Researcher: The target is a death-on-curing family toxin from an Enterococcus type II toxin-antitoxin system.

Target sequence: MVEEYNYIDIEHAIKTHDMLLEKTGGLSGIKEKGLLDSSLYHIQNDVYYPTFEEKITHLMFSIAKNHAFMDGNKRTSISLGAYFLLINGYPSWIVSKFIIDMEDLILLLVEDILSKEQFGEFLALIISENPIPDKLQLLLINSLAELQKREKERN

Starting binder: MIEELEELLEEAAENLEEARRRYDNGEVPEEVVDKAERKVILALVKLIQGQFEEVEALRRYLRR

In silico complex, binder last:
């Protein structure tokens, strides 16, 4: 792998969010630009985030959980993760699959059903095209059942 | 290239609007809307990547 990655600058991150909300609905705009800037900057530090997998995991975690944007933080997390993959040479079919798989995983993360570490384990397997081990498959099944239970209780 | 990506994004956005209208009318399940939205996301990030690559190509040219 290349030791030097292409990183998302804040201008493109905000543009991605604003265009995403324009096309898919919701309120564009940023509430806490400093939180976004911090997330984009800190993942560049190889001491704390030595692997691409750790960098993208933290990026998506922080976007989804910190509410830097007025609206669409989960969708933006997925979109910025997808963009980060593309600019670092991941092929379009992996990125397409990533978007599909992250839809449920980001919800499990936001609901605190999966830890950040567990979310990162799934993410790493998805982008490396490695099979999900039986233990993680069981965790995923149980986690999705818990999410469905919570959604039914809210309705 | 960029123009083509812009057209693909607009097409995806129009398909999402149509999917939502049909869902609101009870004609299609929510999964159809979800699939259309994912296509918007993919088209969008490809457009942003294309714009990034144009800037990087220009920077390389200026550096020689």

Modeller: All structures and binding outcomes here are predictions from modelled complexes, not measurements.

Researcher: Would F52W, in the binder's second helix, be expected to raise or lower binding?

Modeller: Raise it, most likely. F52 only grazes the target's Y83 and I87, whereas tryptophan rests against both and reaches N6 and H12. The broader ring probably buries more surface. This mutant becomes the template for further substitutions.

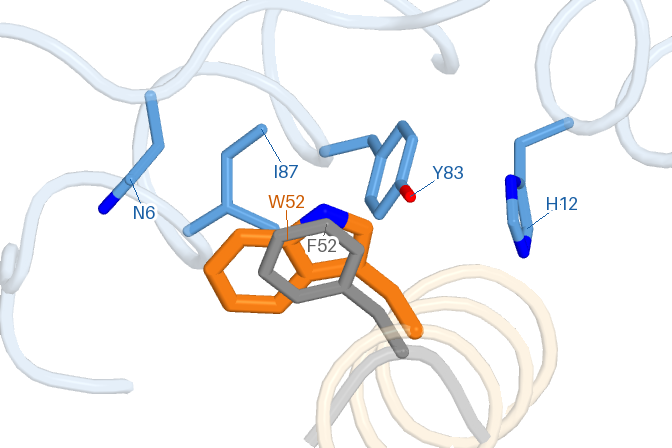
F52W near target N6, H12, Y83 and I87, with the old side chain gray, the new one orange and target residues blue. These views use one predicted model apiece and draw its polar contacts as dashes; a bond that most other predictions lack is treated as absent in the text.

Researcher: What happens if we add A13E in helix 1, with Q49E and W52Y in helix 2?

Modeller: Predicted binding drops sharply. E13 gains a salt bridge to target K23, but binder E10 loses its own. E49 gives up a hydrogen bond to the target's L86 backbone, and Y52 only skims the patch tryptophan covered. No single substitution can be blamed, and the template stands.

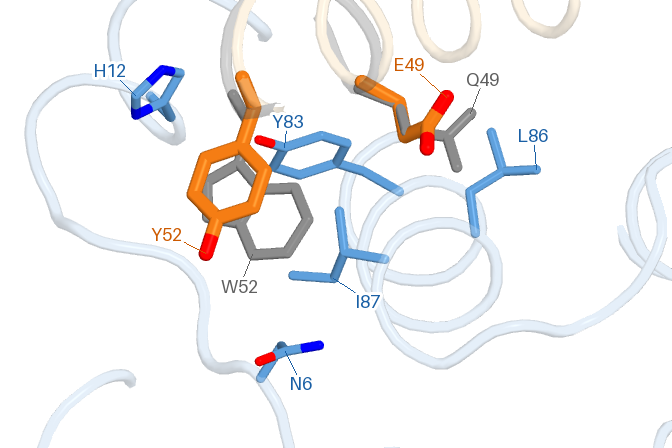
Q49E and W52Y with target N6, H12, Y83, L86 and I87.

Researcher: Does combining L9A, R20V and R38Q weaken or strengthen the association?

Modeller: It weakens it greatly in the model. In helix 1, the shorter side chains lose L9's contact with target K23 and R20's hydrogen bond to the target's T24 backbone. In helix 2, Q38 keeps only a hydrogen bond to target E103 where arginine made a salt bridge. Any of these may contribute.

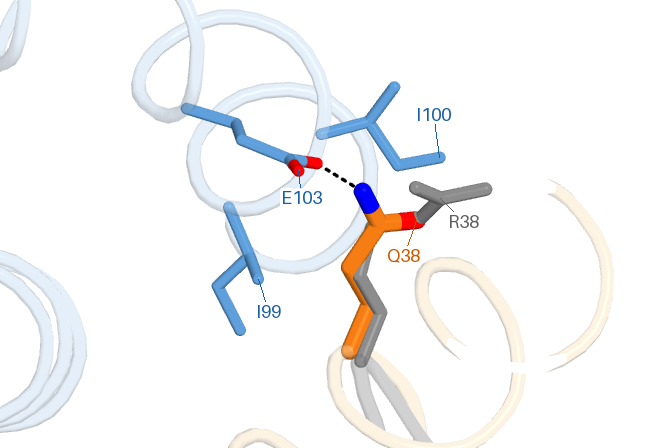
R38Q beside target I99, I100 and E103.

Researcher: Is binding preserved, improved or reduced following E10D, A13L and Q51L?

Modeller: Much reduced, by prediction, and the binder shifts. Positions 10 and 13 leave target K23 for S92 and L86, respectively. Position 51, in helix 2, trades a hydrogen bond to target K15 for contact with S96, I99 and I100. Which substitution drives the move is unclear.

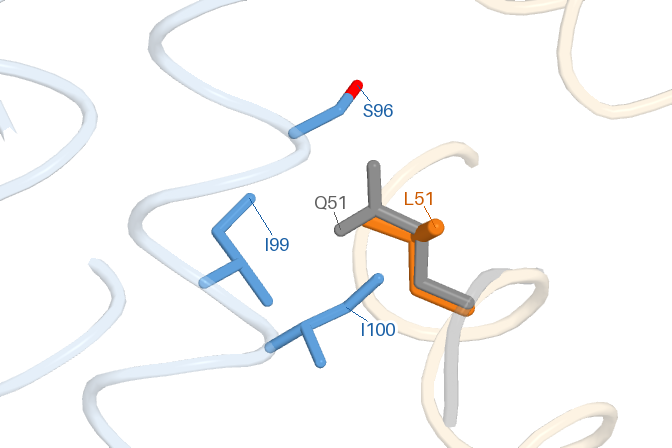
Q51L near target S96, I99 and I100, with the old binder overlaid on the new pose.

Researcher: Should E10D, L16Y and R38W together raise or lower binding?

Modeller: Lower it substantially, most likely. The template's E10 pairs with target K23, L16 rests on T24, and R38 pairs with E103. The mutant has no reliably predicted placement, so its contacts cannot explain the result.

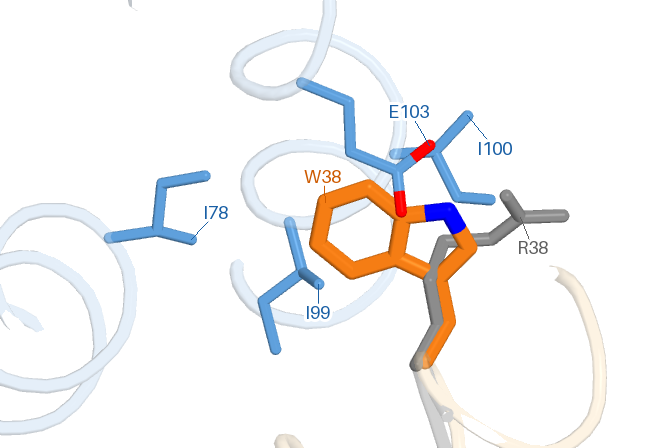
R38W superimposed on the earlier pose, beside target I78, I99, I100 and E103.

Researcher: What does I48M, in helix 2, do to binding?

Modeller: Predicted binding increases. Methionine keeps isoleucine's contacts with target H12, K15 and Y83, and its backbone now hydrogen-bonds to Y83, although binder W52 loses that residue. A flexible, unbranched hydrophobic chain may settle better here. The template now carries F52W and I48M.

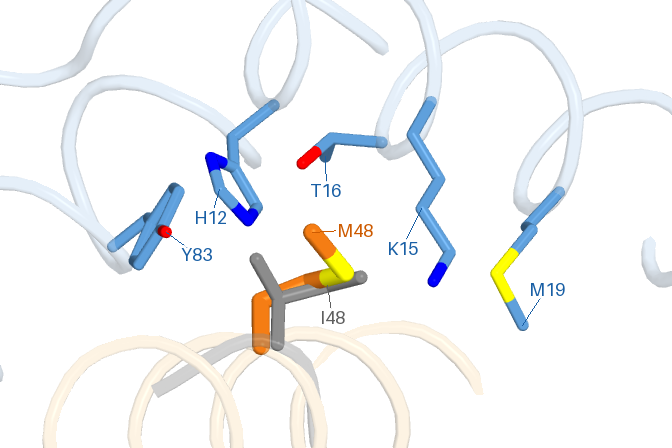
I48M among target H12, K15, T16, M19 and Y83.

Researcher: Does E37Q weaken or strengthen the association?

Modeller: Neither, in the model. Both side chains lie against target T24 from helix 2, suggesting the charge is dispensable. The template keeps E37.

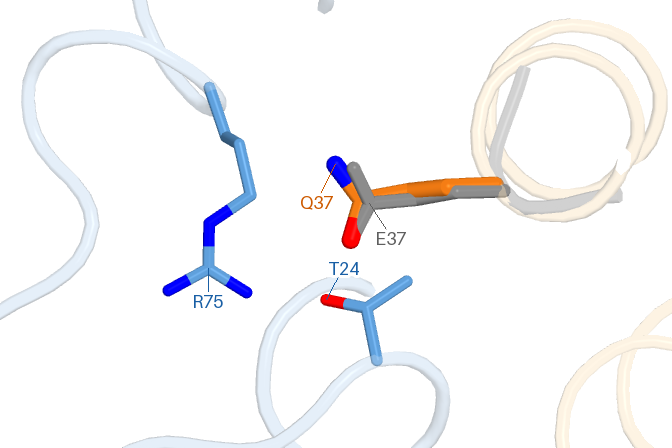
E37Q with target T24 and R75.

Researcher: Is binding preserved, improved or reduced after Q49D?

Modeller: Reduced, the prediction says. Aspartate still touches target L86 but loses glutamine's hydrogen bond to that backbone and its contact with I87. A short, charged side chain probably suits this nonpolar patch poorly.

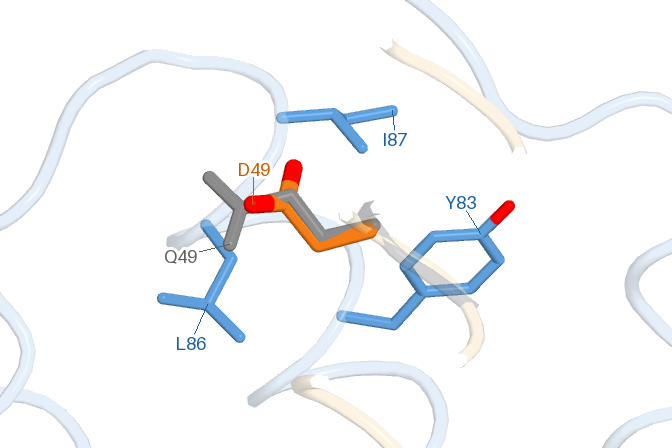
Q49D next to target Y83, L86 and I87.

Researcher: Would L42S be expected to raise or lower binding?

Modeller: Lower it, probably by a lot. Leucine in helix 2 nestles against target I99. With serine, the binder sits differently and position 42 merely brushes M19. That hydrophobic contact seems to help hold the orientation.

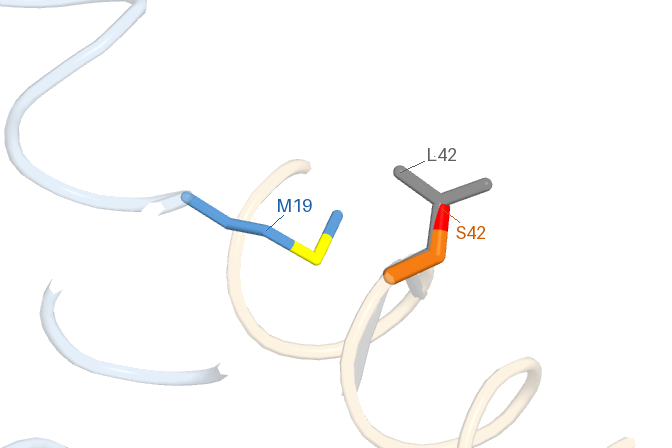
L42S near target M19, with the old binder overlaid on the new pose.

Researcher: Suppose we introduce E37D, Q49R and W52E. What happens?

Modeller: Computed binding falls steeply as the binder shifts. D37 moves from target T24 to H12 and Y83, R49 from L86 and I87 to K23, and E52 from N6 and I87 to the fringe of R75. Placing two charges at a largely nonpolar patch may be responsible, but the substitutions cannot be separated.

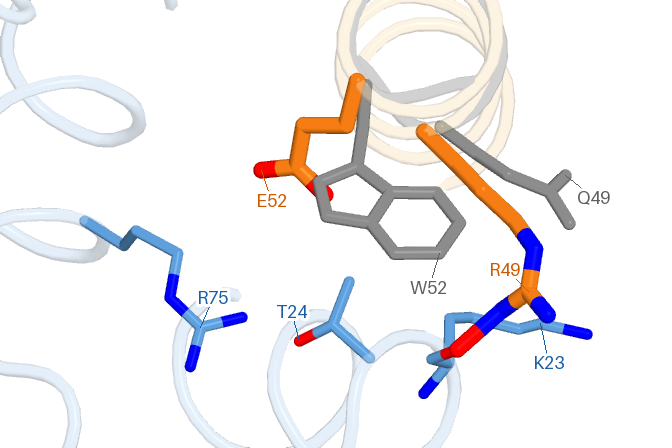
Q49R and W52E near target K23, T24 and R75, with the old binder overlaid on the new pose.

Researcher: Does L16H strengthen or weaken the association?

Modeller: Neither, as predicted. Histidine touches target T24 as leucine does, so this helix 1 site appears to tolerate a polar ring. Binder E37 gains a salt bridge to target R75 without evident benefit. The template keeps L16.

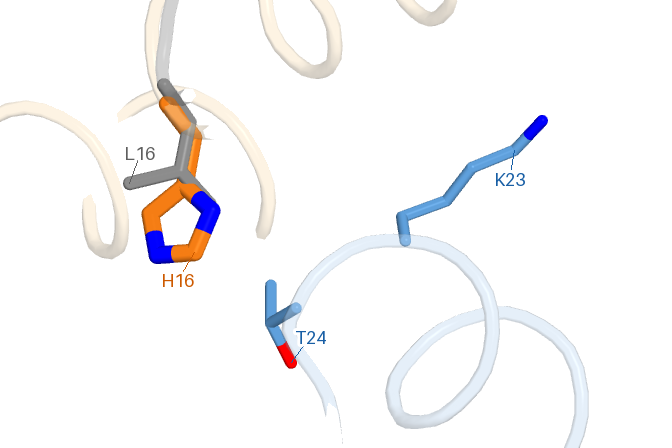
L16H beside target K23 and T24.

Researcher: Is binding improved, reduced or preserved with L44I?

Modeller: Greatly reduced in the model. From helix 2, leucine fits against target T16, M19 and L20. With isoleucine the binder reorients, putting position 44 against S79, A82, Y83 and L86. These side chains are isomers, so shape probably matters: isoleucine branches closer to the backbone.

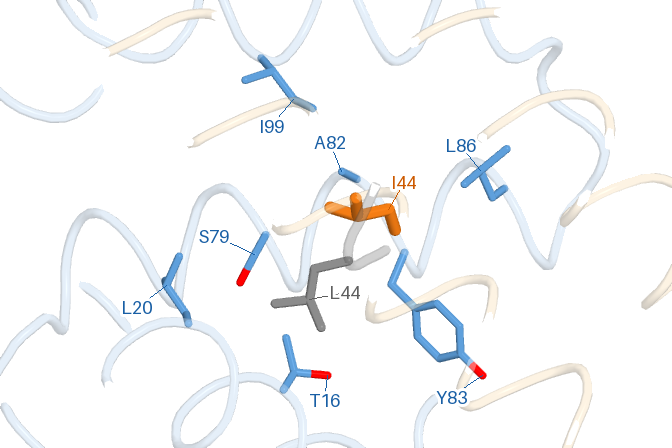
L44I with target T16, L20, S79, A82, Y83 and L86.

Researcher: Would E10I likely raise or lower binding?

Modeller: It would likely leave it about unchanged. The salt bridge to target K23 disappears and isoleucine finds no lasting partner, so that pairing seems to contribute little. The template keeps E10.

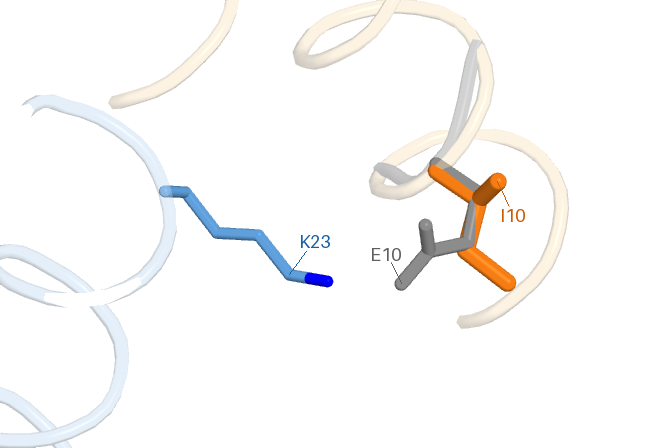
E10I near target K23.

Researcher: What happens to binding with L47Y?

Modeller: Predicted binding stays put. Tyrosine turns a glancing contact between helix 2 and target M19 into a fuller one, and binder W52 regains target Y83. The extra contact brings no clear gain, so L47 stays.

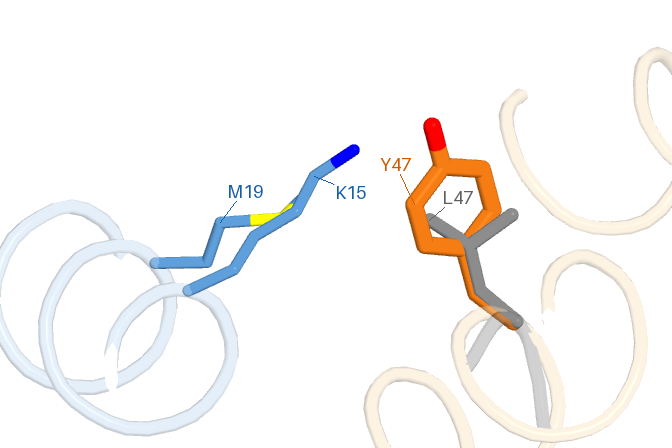
L47Y with target K15 and M19.

Researcher: Does M48H weaken or strengthen the association?

Modeller: It is predicted to weaken it severely. Histidine keeps target K15 and Y83 and hydrogen-bonds to T16, but loses H12 and the backbone bond to Y83. A rigid polar ring seems a poor replacement for a hydrophobic chain here.

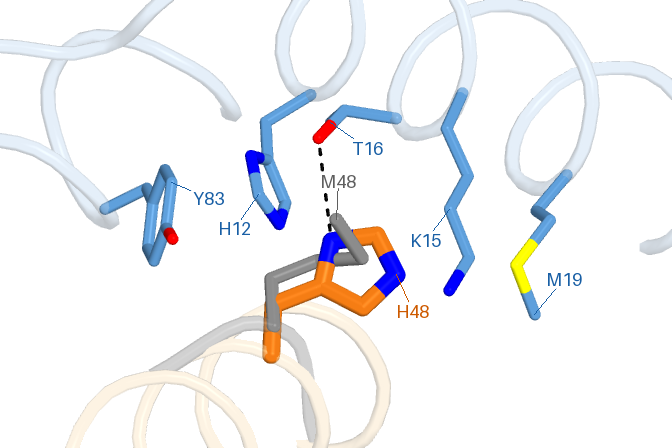
M48H among target H12, K15, T16, M19 and Y83.

Researcher: And with M48Q, is binding preserved, improved or reduced?

Modeller: Heavily reduced, by prediction. The binder adopts another orientation, with position 48 leaving target H12, K15 and Y83 to touch I99 and hydrogen-bond to S79 and the R75 backbone. Glutamine is roughly methionine's length, which points to polarity as the problem.

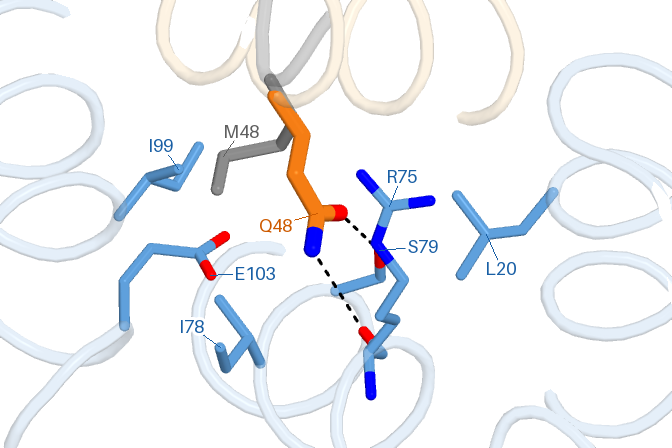
M48Q near target R75, S79 and I99, with the old binder overlaid on the new pose.

Researcher: Would you expect R38S to raise or lower binding?

Modeller: Lower it markedly, most likely. Arginine lays its long chain across target I99 and I100 and pairs its charge with E103. Serine can do neither, and hydrogen-bonds to target K15 in a rearranged complex. Both reach and charge may matter.

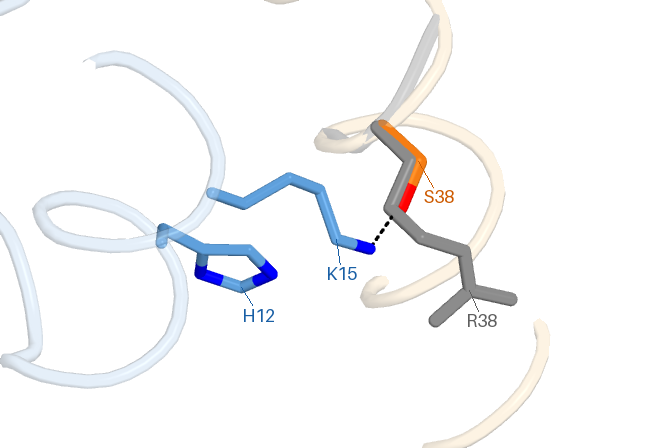
R38S near target H12 and K15, with the old binder overlaid on the new pose.

Researcher: If we introduce R20K, M48L and Q49A, what happens?

Modeller: Computed binding holds about level. K20 preserves the hydrogen bond to the target's T24 backbone. L48 stays hydrophobic against target K15 and Y83, exchanging H12 for T16. A49 touches target Y83 and L86 without glutamine's hydrogen bond, so that bond looks optional, though gains and losses could be cancelling. The template is unchanged.

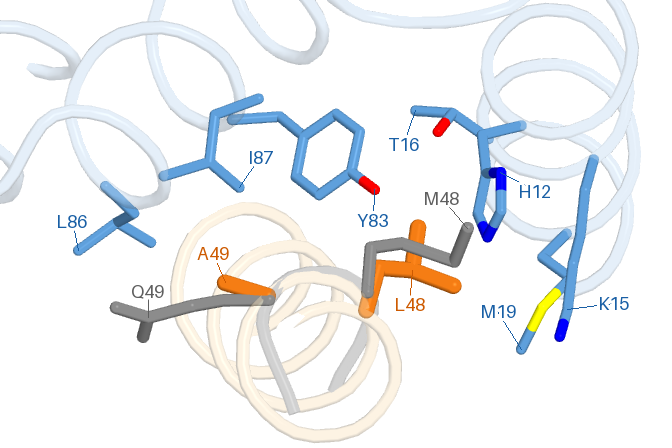
M48L and Q49A with target H12, K15, T16, Y83, L86 and I87.

Researcher: Do D34N, Q51I and V55Q, all in helix 2, weaken or strengthen the association?

Modeller: They strengthen it in the model. Position 34 still only grazes target E103, but no longer brings a like charge. I51 gives up the hydrogen bond to target K15, lightly touching it and H12. Q55 hydrogen-bonds to target H12, where valine had no stable contact, and binder W52 regains target Y83. The credit belongs to the set, which joins the template.

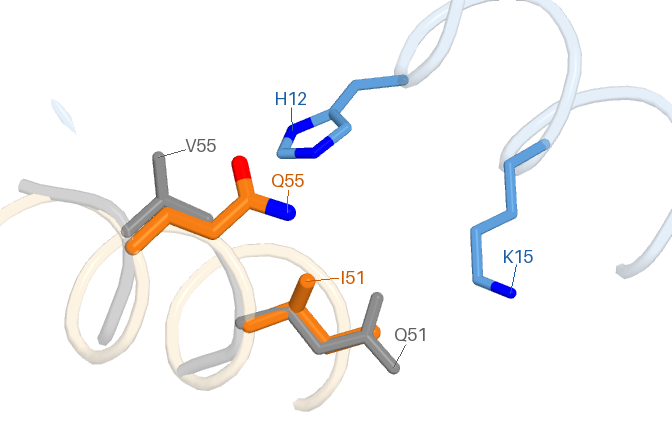
Q51I and V55Q beside target H12 and K15.

Researcher: Which design comes out best overall?

Modeller: That one, carrying D34N, I48M, Q51I, F52W and V55Q. It is predicted to bind far better than the starting binder, with a confidently modelled interface.

Final binder: MIEELEELLEEAAENLEEARRRYDNGEVPEEVVNKAERKVILALVKLMQGIWEEQEALRRYLRR

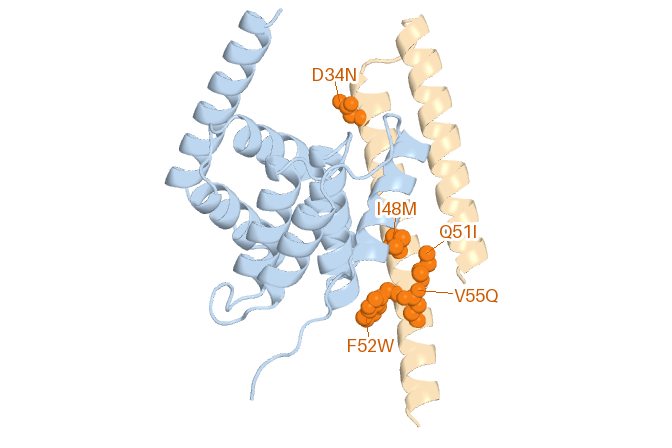
The whole final complex, with the target pale blue, the binder pale orange and side chains that differ from the start as orange spheres.

Researcher: So what does this target want from a binder?

Modeller: The predictions favor a hydrophobic face on helix 2: leucine at 42 against target I99, leucine at 44 against M19 and L20, methionine or perhaps leucine at 48 against K15 and Y83, and tryptophan at 52 over N6, Y83 and I87. Binder I41 and V45 also lie in that face, but are untested.

Around it, they favor arginine at 38 for target E103 and an uncharged residue at 49 beside target L86. N34, I51 and Q55 are supported only as a group. Binder positions 10, 16, 37 and 47 each tolerate the single substitution tried.

The changes predicted to cost binding, and so best avoided, are polar residues at 42 or 48, isoleucine at 44, aspartate at 49 and loss of the long, positive side chain at 38.